# Redesigning a nanobody against uracil phosphoribosyltransferase

Uracil phosphoribosyltransferase is a salvage enzyme that recycles uracil into UMP. The site considered here spans several helices, the neighboring strands and nearby loops, and mixes hydrophobic side chains with charged ones. All structures and binding effects below come from computation, with no experimental measurement behind them.

Target sequence: MDITVVEHPLARHYLTILRDKDTAPESFRETTRRLCYLLLTEATARTPLAEGTVTTPLADTPGYRLAHQMVAVPVLRAGLGLLDAVLDLLPDVKVGYAGVARDEETALPQEYYYKIPDLSDSQVLILEPMLATGGSLSWAIEKVKGSGATDITAICVVAAPEGVKRINNDHPDVRIVAAGLDEGLNDHFYIVPGLGDMGDRLFGTY

Starting nanobody: DVQLVESGGGLVQPGGSLRLSCAASESTFNAKMEAWYRQGPGEQRELVAVILSQRLIDYADSVKGRFTISRDNAKNMVYLLMSNLRPEDTAVYYCNRDDMGPWGQGTQVTVSS

Numbering runs sequentially along each chain rather than following an antibody scheme. Substitutions are always in the nanobody, and each round is compared with the template, the best design so far.

## Round 1: K32L

K32, in CDR1, lies against target L80 and forms a salt bridge with target D84. Replacing it with leucine is predicted to be advantageous, and K32L enters the template.

Leucine nestles among target R29, L80 and F203, a largely hydrophobic corner that probably suits it better than a charged residue. Target D84 meanwhile gains a salt bridge with nanobody R55.

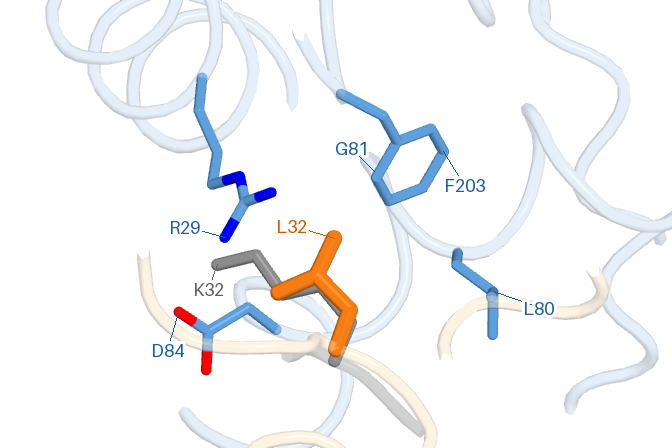
K32L beside target R29, L80, D84 and F203, with the old side chain gray, the new one orange and target residues blue. Dashes in these pictures mark polar contacts in a single prediction; the discussion ignores those that don't recur across predictions.

## Round 2: L52T

L52, in CDR2, touches target L83, V95 and Y97. With threonine here, predicted affinity decreases, so leucine stays.

Threonine keeps L83 and hydrogen-bonds to Y97 but no longer reaches V95. The new bond apparently cannot repay the lost hydrophobic bulk.

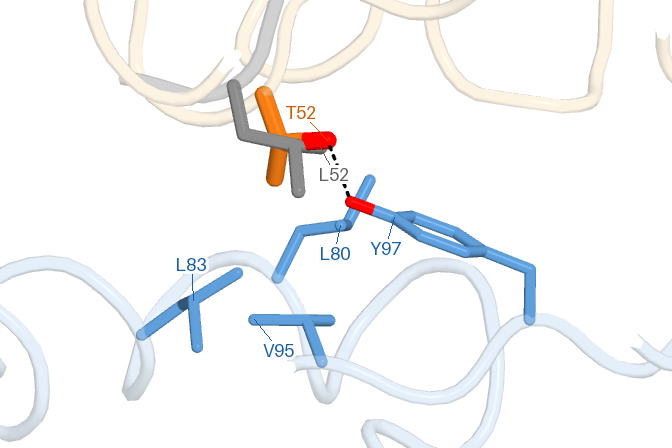
L52T with target L83, V95 and Y97.

## Round 3: N30D and L56I

N30, in CDR1, makes a backbone hydrogen bond to target R29, while L56, in CDR2, rests on target L87 and V95. The pair of substitutions is predicted to be damaging and is dropped.

Both new residues keep the old contacts, though nanobody L52 slips off target V95. That small shift offers little explanation.

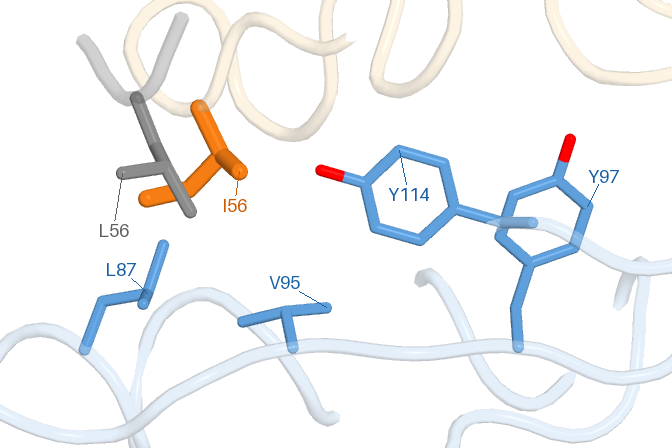
L56I near target L87, V95 and Y97.

## Round 4: L32N, L52R and D58Y

L32 touches target R29, L80 and F203, and L52 touches target L83, V95 and Y97. D58, in CDR2, forms a salt bridge with target K115. Predicted affinity decreases sharply, and the template is unchanged.

The variant cannot be placed reliably on the target. Putting polar groups into two hydrophobic contacts is a plausible cause, but the lost aspartate could also matter.

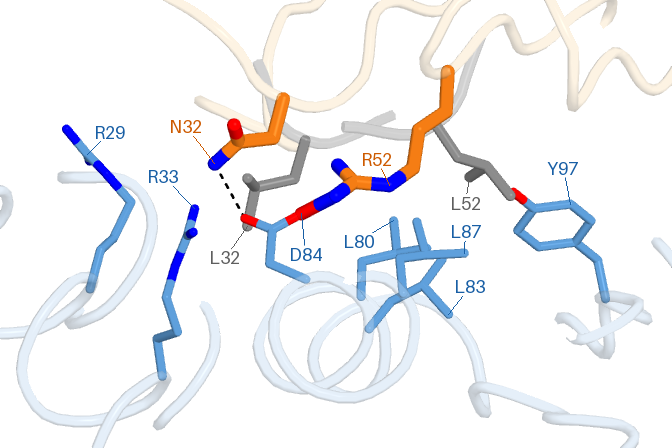
L52R and L32N with target R29, L80, L83 and Y97.

## Round 5: N30R and L56R

N30 has its backbone bond to target R29, and L56 covers target L87 and V95. With arginine at both positions, predicted affinity increases, and both are carried forward.

R30 keeps the backbone bond, despite bringing a like charge near target R29. R56 trades hydrophobic contact for a hydrogen bond to the backbone of target V93. That bond may be the gain, although this round cannot separate the substitutions.

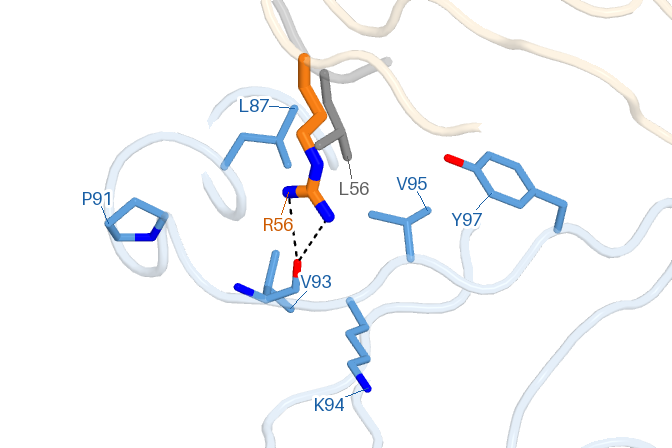
L56R with target L87, V93 and V95.

## Round 6: R56I

This substitution changes only the arginine bonded to target V93. It is predicted to be severely damaging, so R56 remains.

Isoleucine returns to target L87 and V95, but its side chain cannot donate a hydrogen bond. Nanobody D58 also loses its bond to target Y97, and new salt bridges elsewhere fail to compensate. Arginine's long reach to a backbone carbonyl seems worth more here than hydrophobic contact.

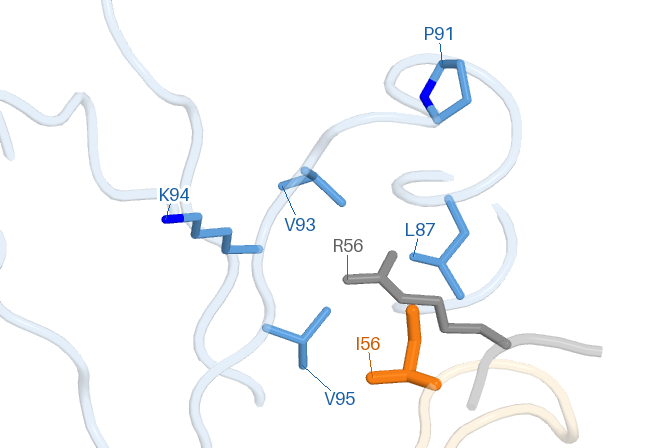
R56I with target L87, V93 and V95.

## Round 7: F29W, V50I and L52K

F29, in CDR1, contacts target P25, E26, R29 and F203. V50, in CDR2, touches target Y97, and L52 sits among target L83, V95 and Y97. A large decrease in predicted affinity rules out this set.

No dependable binding arrangement emerges. Lysine may be poorly accommodated in leucine's hydrophobic seat, or the larger residues at 29 and 50 may crowd the interface.

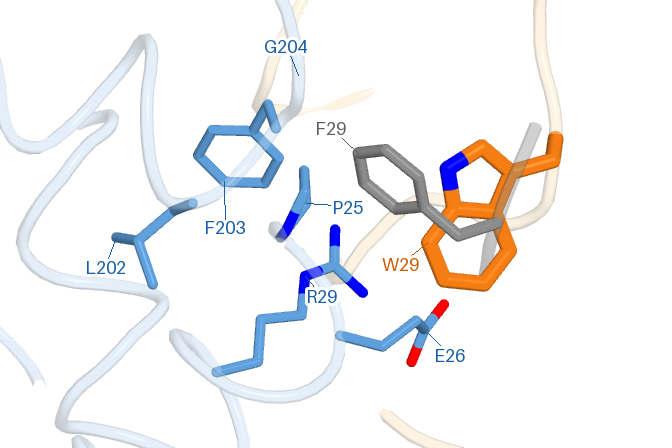
F29W, laid onto the earlier design's pose, with target P25, E26, R29 and F203.

## Round 8: T28I, S53F and G101K

S53, in CDR2, hydrogen-bonds to target D84. Neither T28 in CDR1 nor G101 in CDR3 has a lasting target contact. The combination is predicted to be advantageous, and all three join the template.

F53 spreads across target L83, D84 and L87, and nanobody L52 now reaches L87 too. I28 and K101 still have no steady partners. Better coverage of the helix's leucines is the likeliest explanation, though F53 is not tested alone.

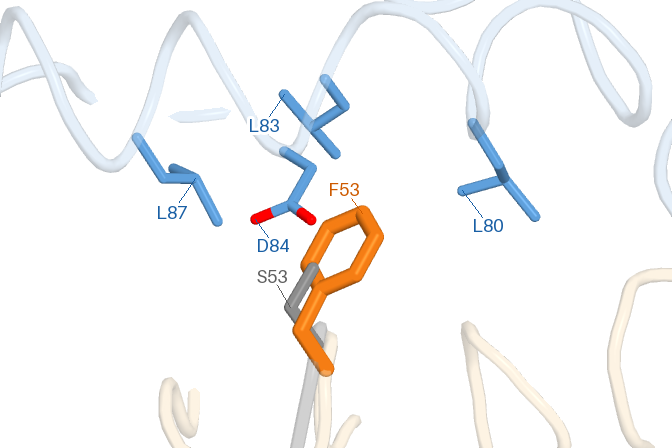
S53F with target L83, D84 and L87.

## Round 9: R30D, F53V and K101G

R30 bonds through its backbone to target R29, F53 covers target L83, D84 and L87, and K101 has no regular partner. Predicted affinity decreases steeply, and none of these is kept.

D30 preserves the backbone bond and removes the like-charge pairing. Valine, however, touches only D84, and nanobody R55 loses its bonds to that residue. Nanobody Q54 picks up D84 and L87, apparently without making up the loss.

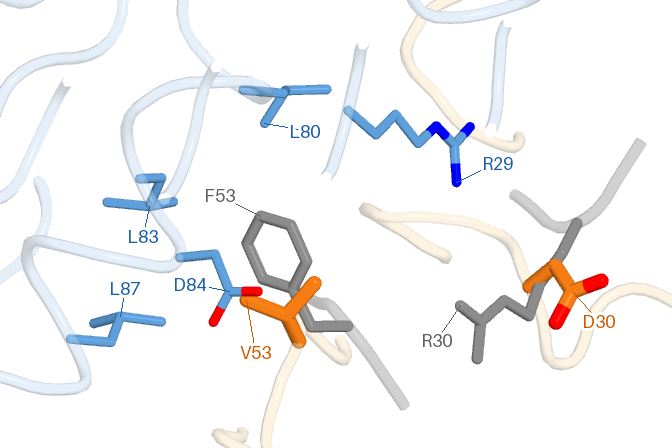
F53V and R30D with target R29, L83, D84 and L87.

## Round 10: R30Y, L52I and R56V

R30 bonds to target R29, L52 contacts target L83, L87 and Y97, and R56 touches target L87 while bonding to V93. Together the substitutions are predicted to be very damaging, leaving the template as it was.

Y30 only grazes R29, I52 loses L87, and V56 keeps L87 without the V93 bond. Given round 6, losing R56 could account for much of this.

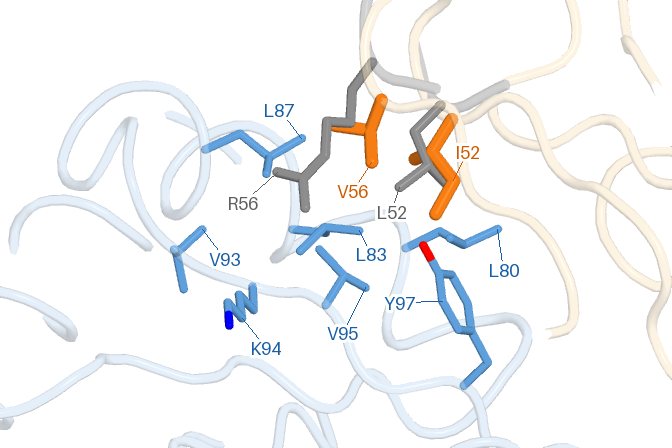
L52I and R56V with target L83, L87, V93 and Y97.

## Round 11: F29Y, F53L and R55F

F29 meets target P25, E26, R29 and F203, and F53 covers target L83, D84 and L87. R55, in CDR2, holds target D84 through a salt bridge and a hydrogen bond to its backbone. Predicted affinity decreases, and the set is discarded.

Y29 exchanges E26 and R29 for target G204, L53 loses L83, and F55 merely brushes L87. Any of these could contribute.

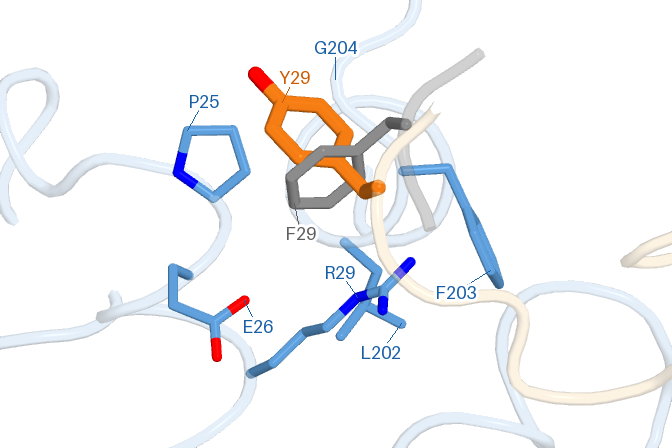
F29Y with target P25, E26, R29, F203 and G204.

## Round 12: M33F

M33, in CDR1, fits among target L76, L80 and Y97. Phenylalanine is predicted to be damaging, so methionine is retained.

The ring touches the same residues, but nanobody L32 loses target L80. A rigid ring may displace its neighbor where flexible methionine can adapt.

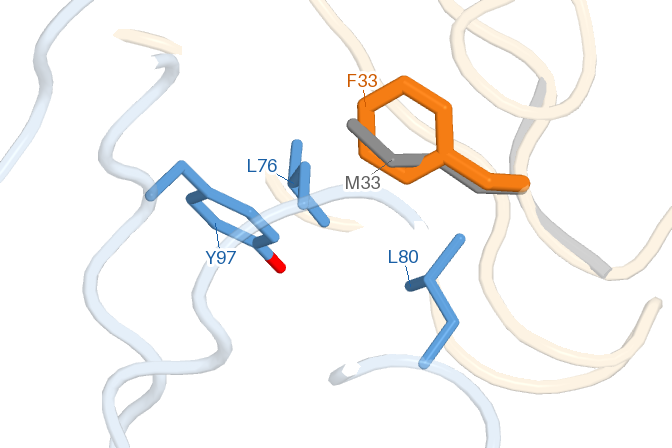
M33F with target L76, L80 and Y97.

## Round 13: F53V and R56I

F53 and R56 both touch target L87, with F53 also covering L83 and D84, and R56 bonding to V93. The result is a large decrease in predicted affinity, and neither substitution is adopted.

V53 loses L87, I56 contacts L87 and V95 without the V93 bond, and nanobody M33 and V50 leave target Y97. R56I was already costly alone, so valine's share is unclear.

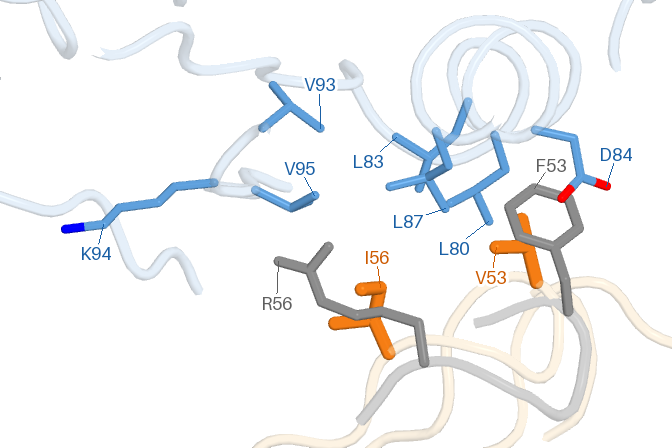
F53V and R56I with target L83, L87, V93 and V95.

## Round 14: Y59P, D98E and P102A

D98, in CDR3, lies against target F203, while Y59 in CDR2 and P102 in CDR3 make no persistent target contact. This trio is predicted to be strongly damaging and is set aside.

E98 still touches F203, and P59 and A102 remain without partners. Nanobody D99 loses target L76, and nanobody K101 approaches the like-charged target R77. These shifts hardly explain so large an effect; adding and removing prolines may disturb the backbone.

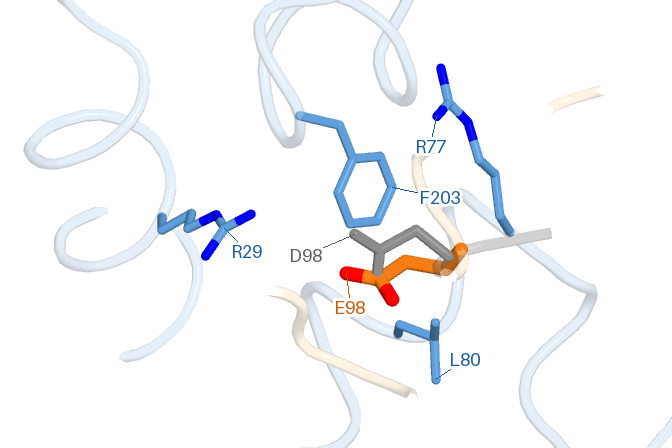
D98E with target R77, L80 and F203.

## Round 15: F29V, M33V and F53T

F29 contacts target P25, E26, R29 and F203; M33 contacts target L76, L80 and Y97; and F53 contacts target L83, D84 and L87. Predicted affinity decreases greatly, so the template stands.

V29 retains only P25, V33 only L80 and T53 only D84. These short, branched side chains probably leave too much hydrophobic surface uncovered.

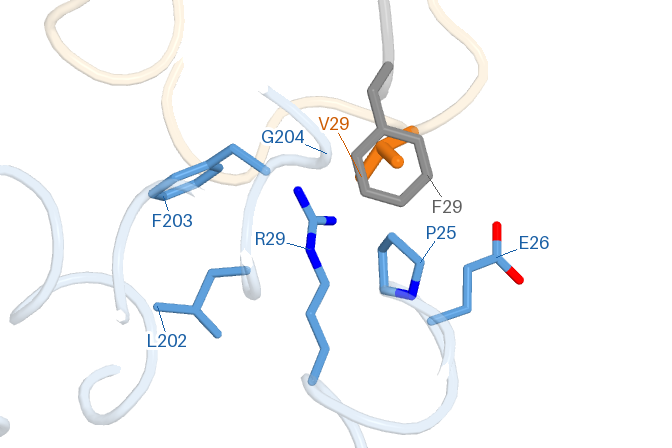
F29V with target P25, E26, R29 and F203.

## Round 16: R55I

R55 engages both the side chain and backbone of target D84. Isoleucine is predicted to be damaging and is not carried forward.

It finds no stable contact with the target. As the only substitution, it suggests that arginine's charge and hydrogen bonding are useful here.

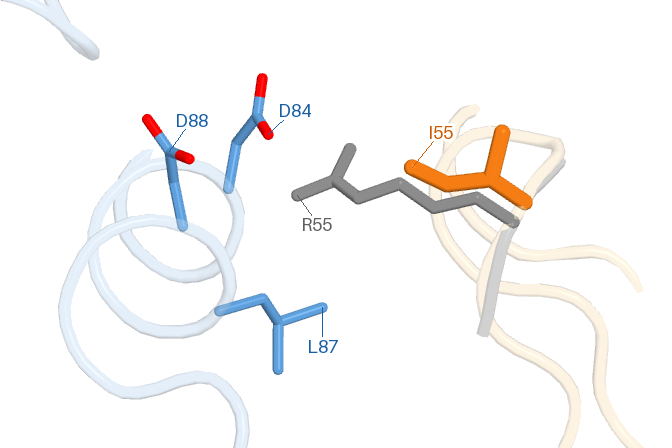
R55I near target D84, L87 and D88.

## Round 17: F29S, R56I and D99F

F29 sits against target P25, E26, R29 and F203, and R56 touches target L87 and bonds to V93. D99, in CDR3, touches target L76 and hydrogen-bonds to Y112. Predicted affinity decreases drastically, and the template is kept.

The model gives no trustworthy placement for this variant. Because it includes the costly R56I, it says little about the other substitutions individually.

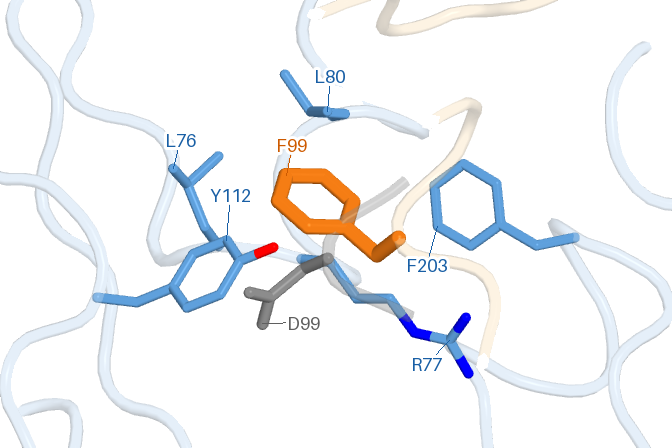
D99F with target L76, R77, Y112 and F203.

## Round 18: F29R and R55L

Nanobody F29 again starts against target P25, E26, R29 and F203, with R55 bonded to target D84. The pair is predicted to be damaging and is left out.

The new arginine only skims target P25, R29 and F203, and L55 has no consistent partner. Losing the D84 bonds may suffice, as in round 16, so the cost of F29R itself is uncertain.

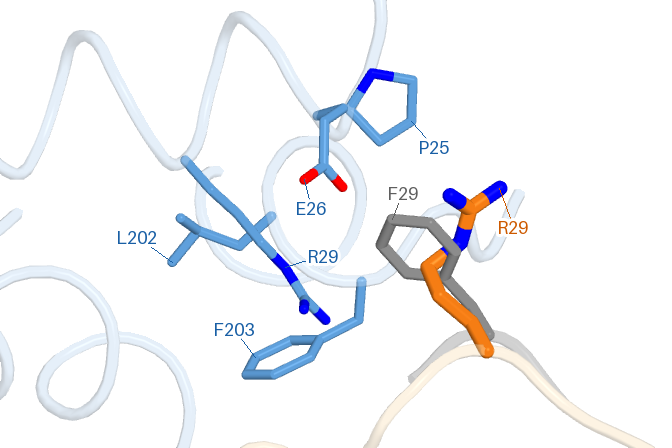
F29R with target P25, E26, R29 and F203.

## The final design

The best design is the template from round 8, carrying T28I, N30R, K32L, S53F, L56R and G101K. Its predicted binding is far better than the starting nanobody's, and its interface is modelled with confidence.

Final nanobody: DVQLVESGGGLVQPGGSLRLSCAASESIFRALMEAWYRQGPGEQRELVAVILFQRRIDYADSVKGRFTISRDNAKNMVYLLMSNLRPEDTAVYYCNRDDMKPWGQGTQVTVSS

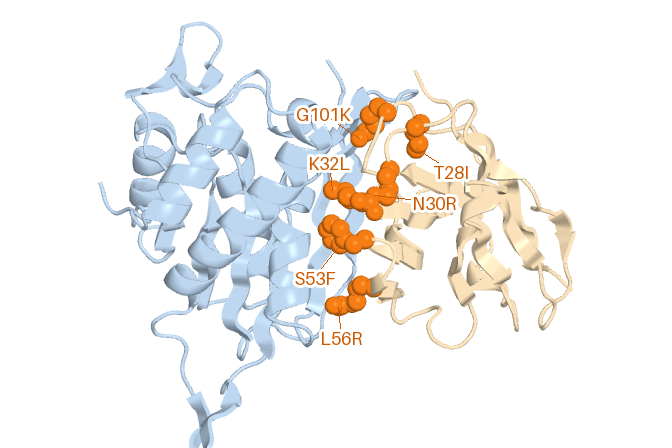
The final complex, with the target pale blue, the nanobody pale orange and side chains that differ from the start as orange spheres.

## What this target wants from a binder

The predictions favor a hydrophobic core built from CDR1 and CDR2. Single substitutions support leucine at 32 against target L80 and F203, flexible methionine at 33 among target L76, L80 and Y97, and leucine at 52 against target L83 and Y97. Phenylalanine at 29, by target P25 and F203, and at 53, over target L83 and L87, also appears favored, though only from combined changes.

Beside that core, the predictions favor long hydrogen-bond donors: R55 for target D84 and especially R56 for the backbone of target V93. Nanobody D58 and D99 add bonds to target Y97 and Y112, respectively, but their individual value is untested, as is that of I28, R30 and K101.

The modelled results argue against swapping the arginines at 55 and 56 for hydrophobic residues, putting a rigid ring at 33, or making the core side chains smaller or polar.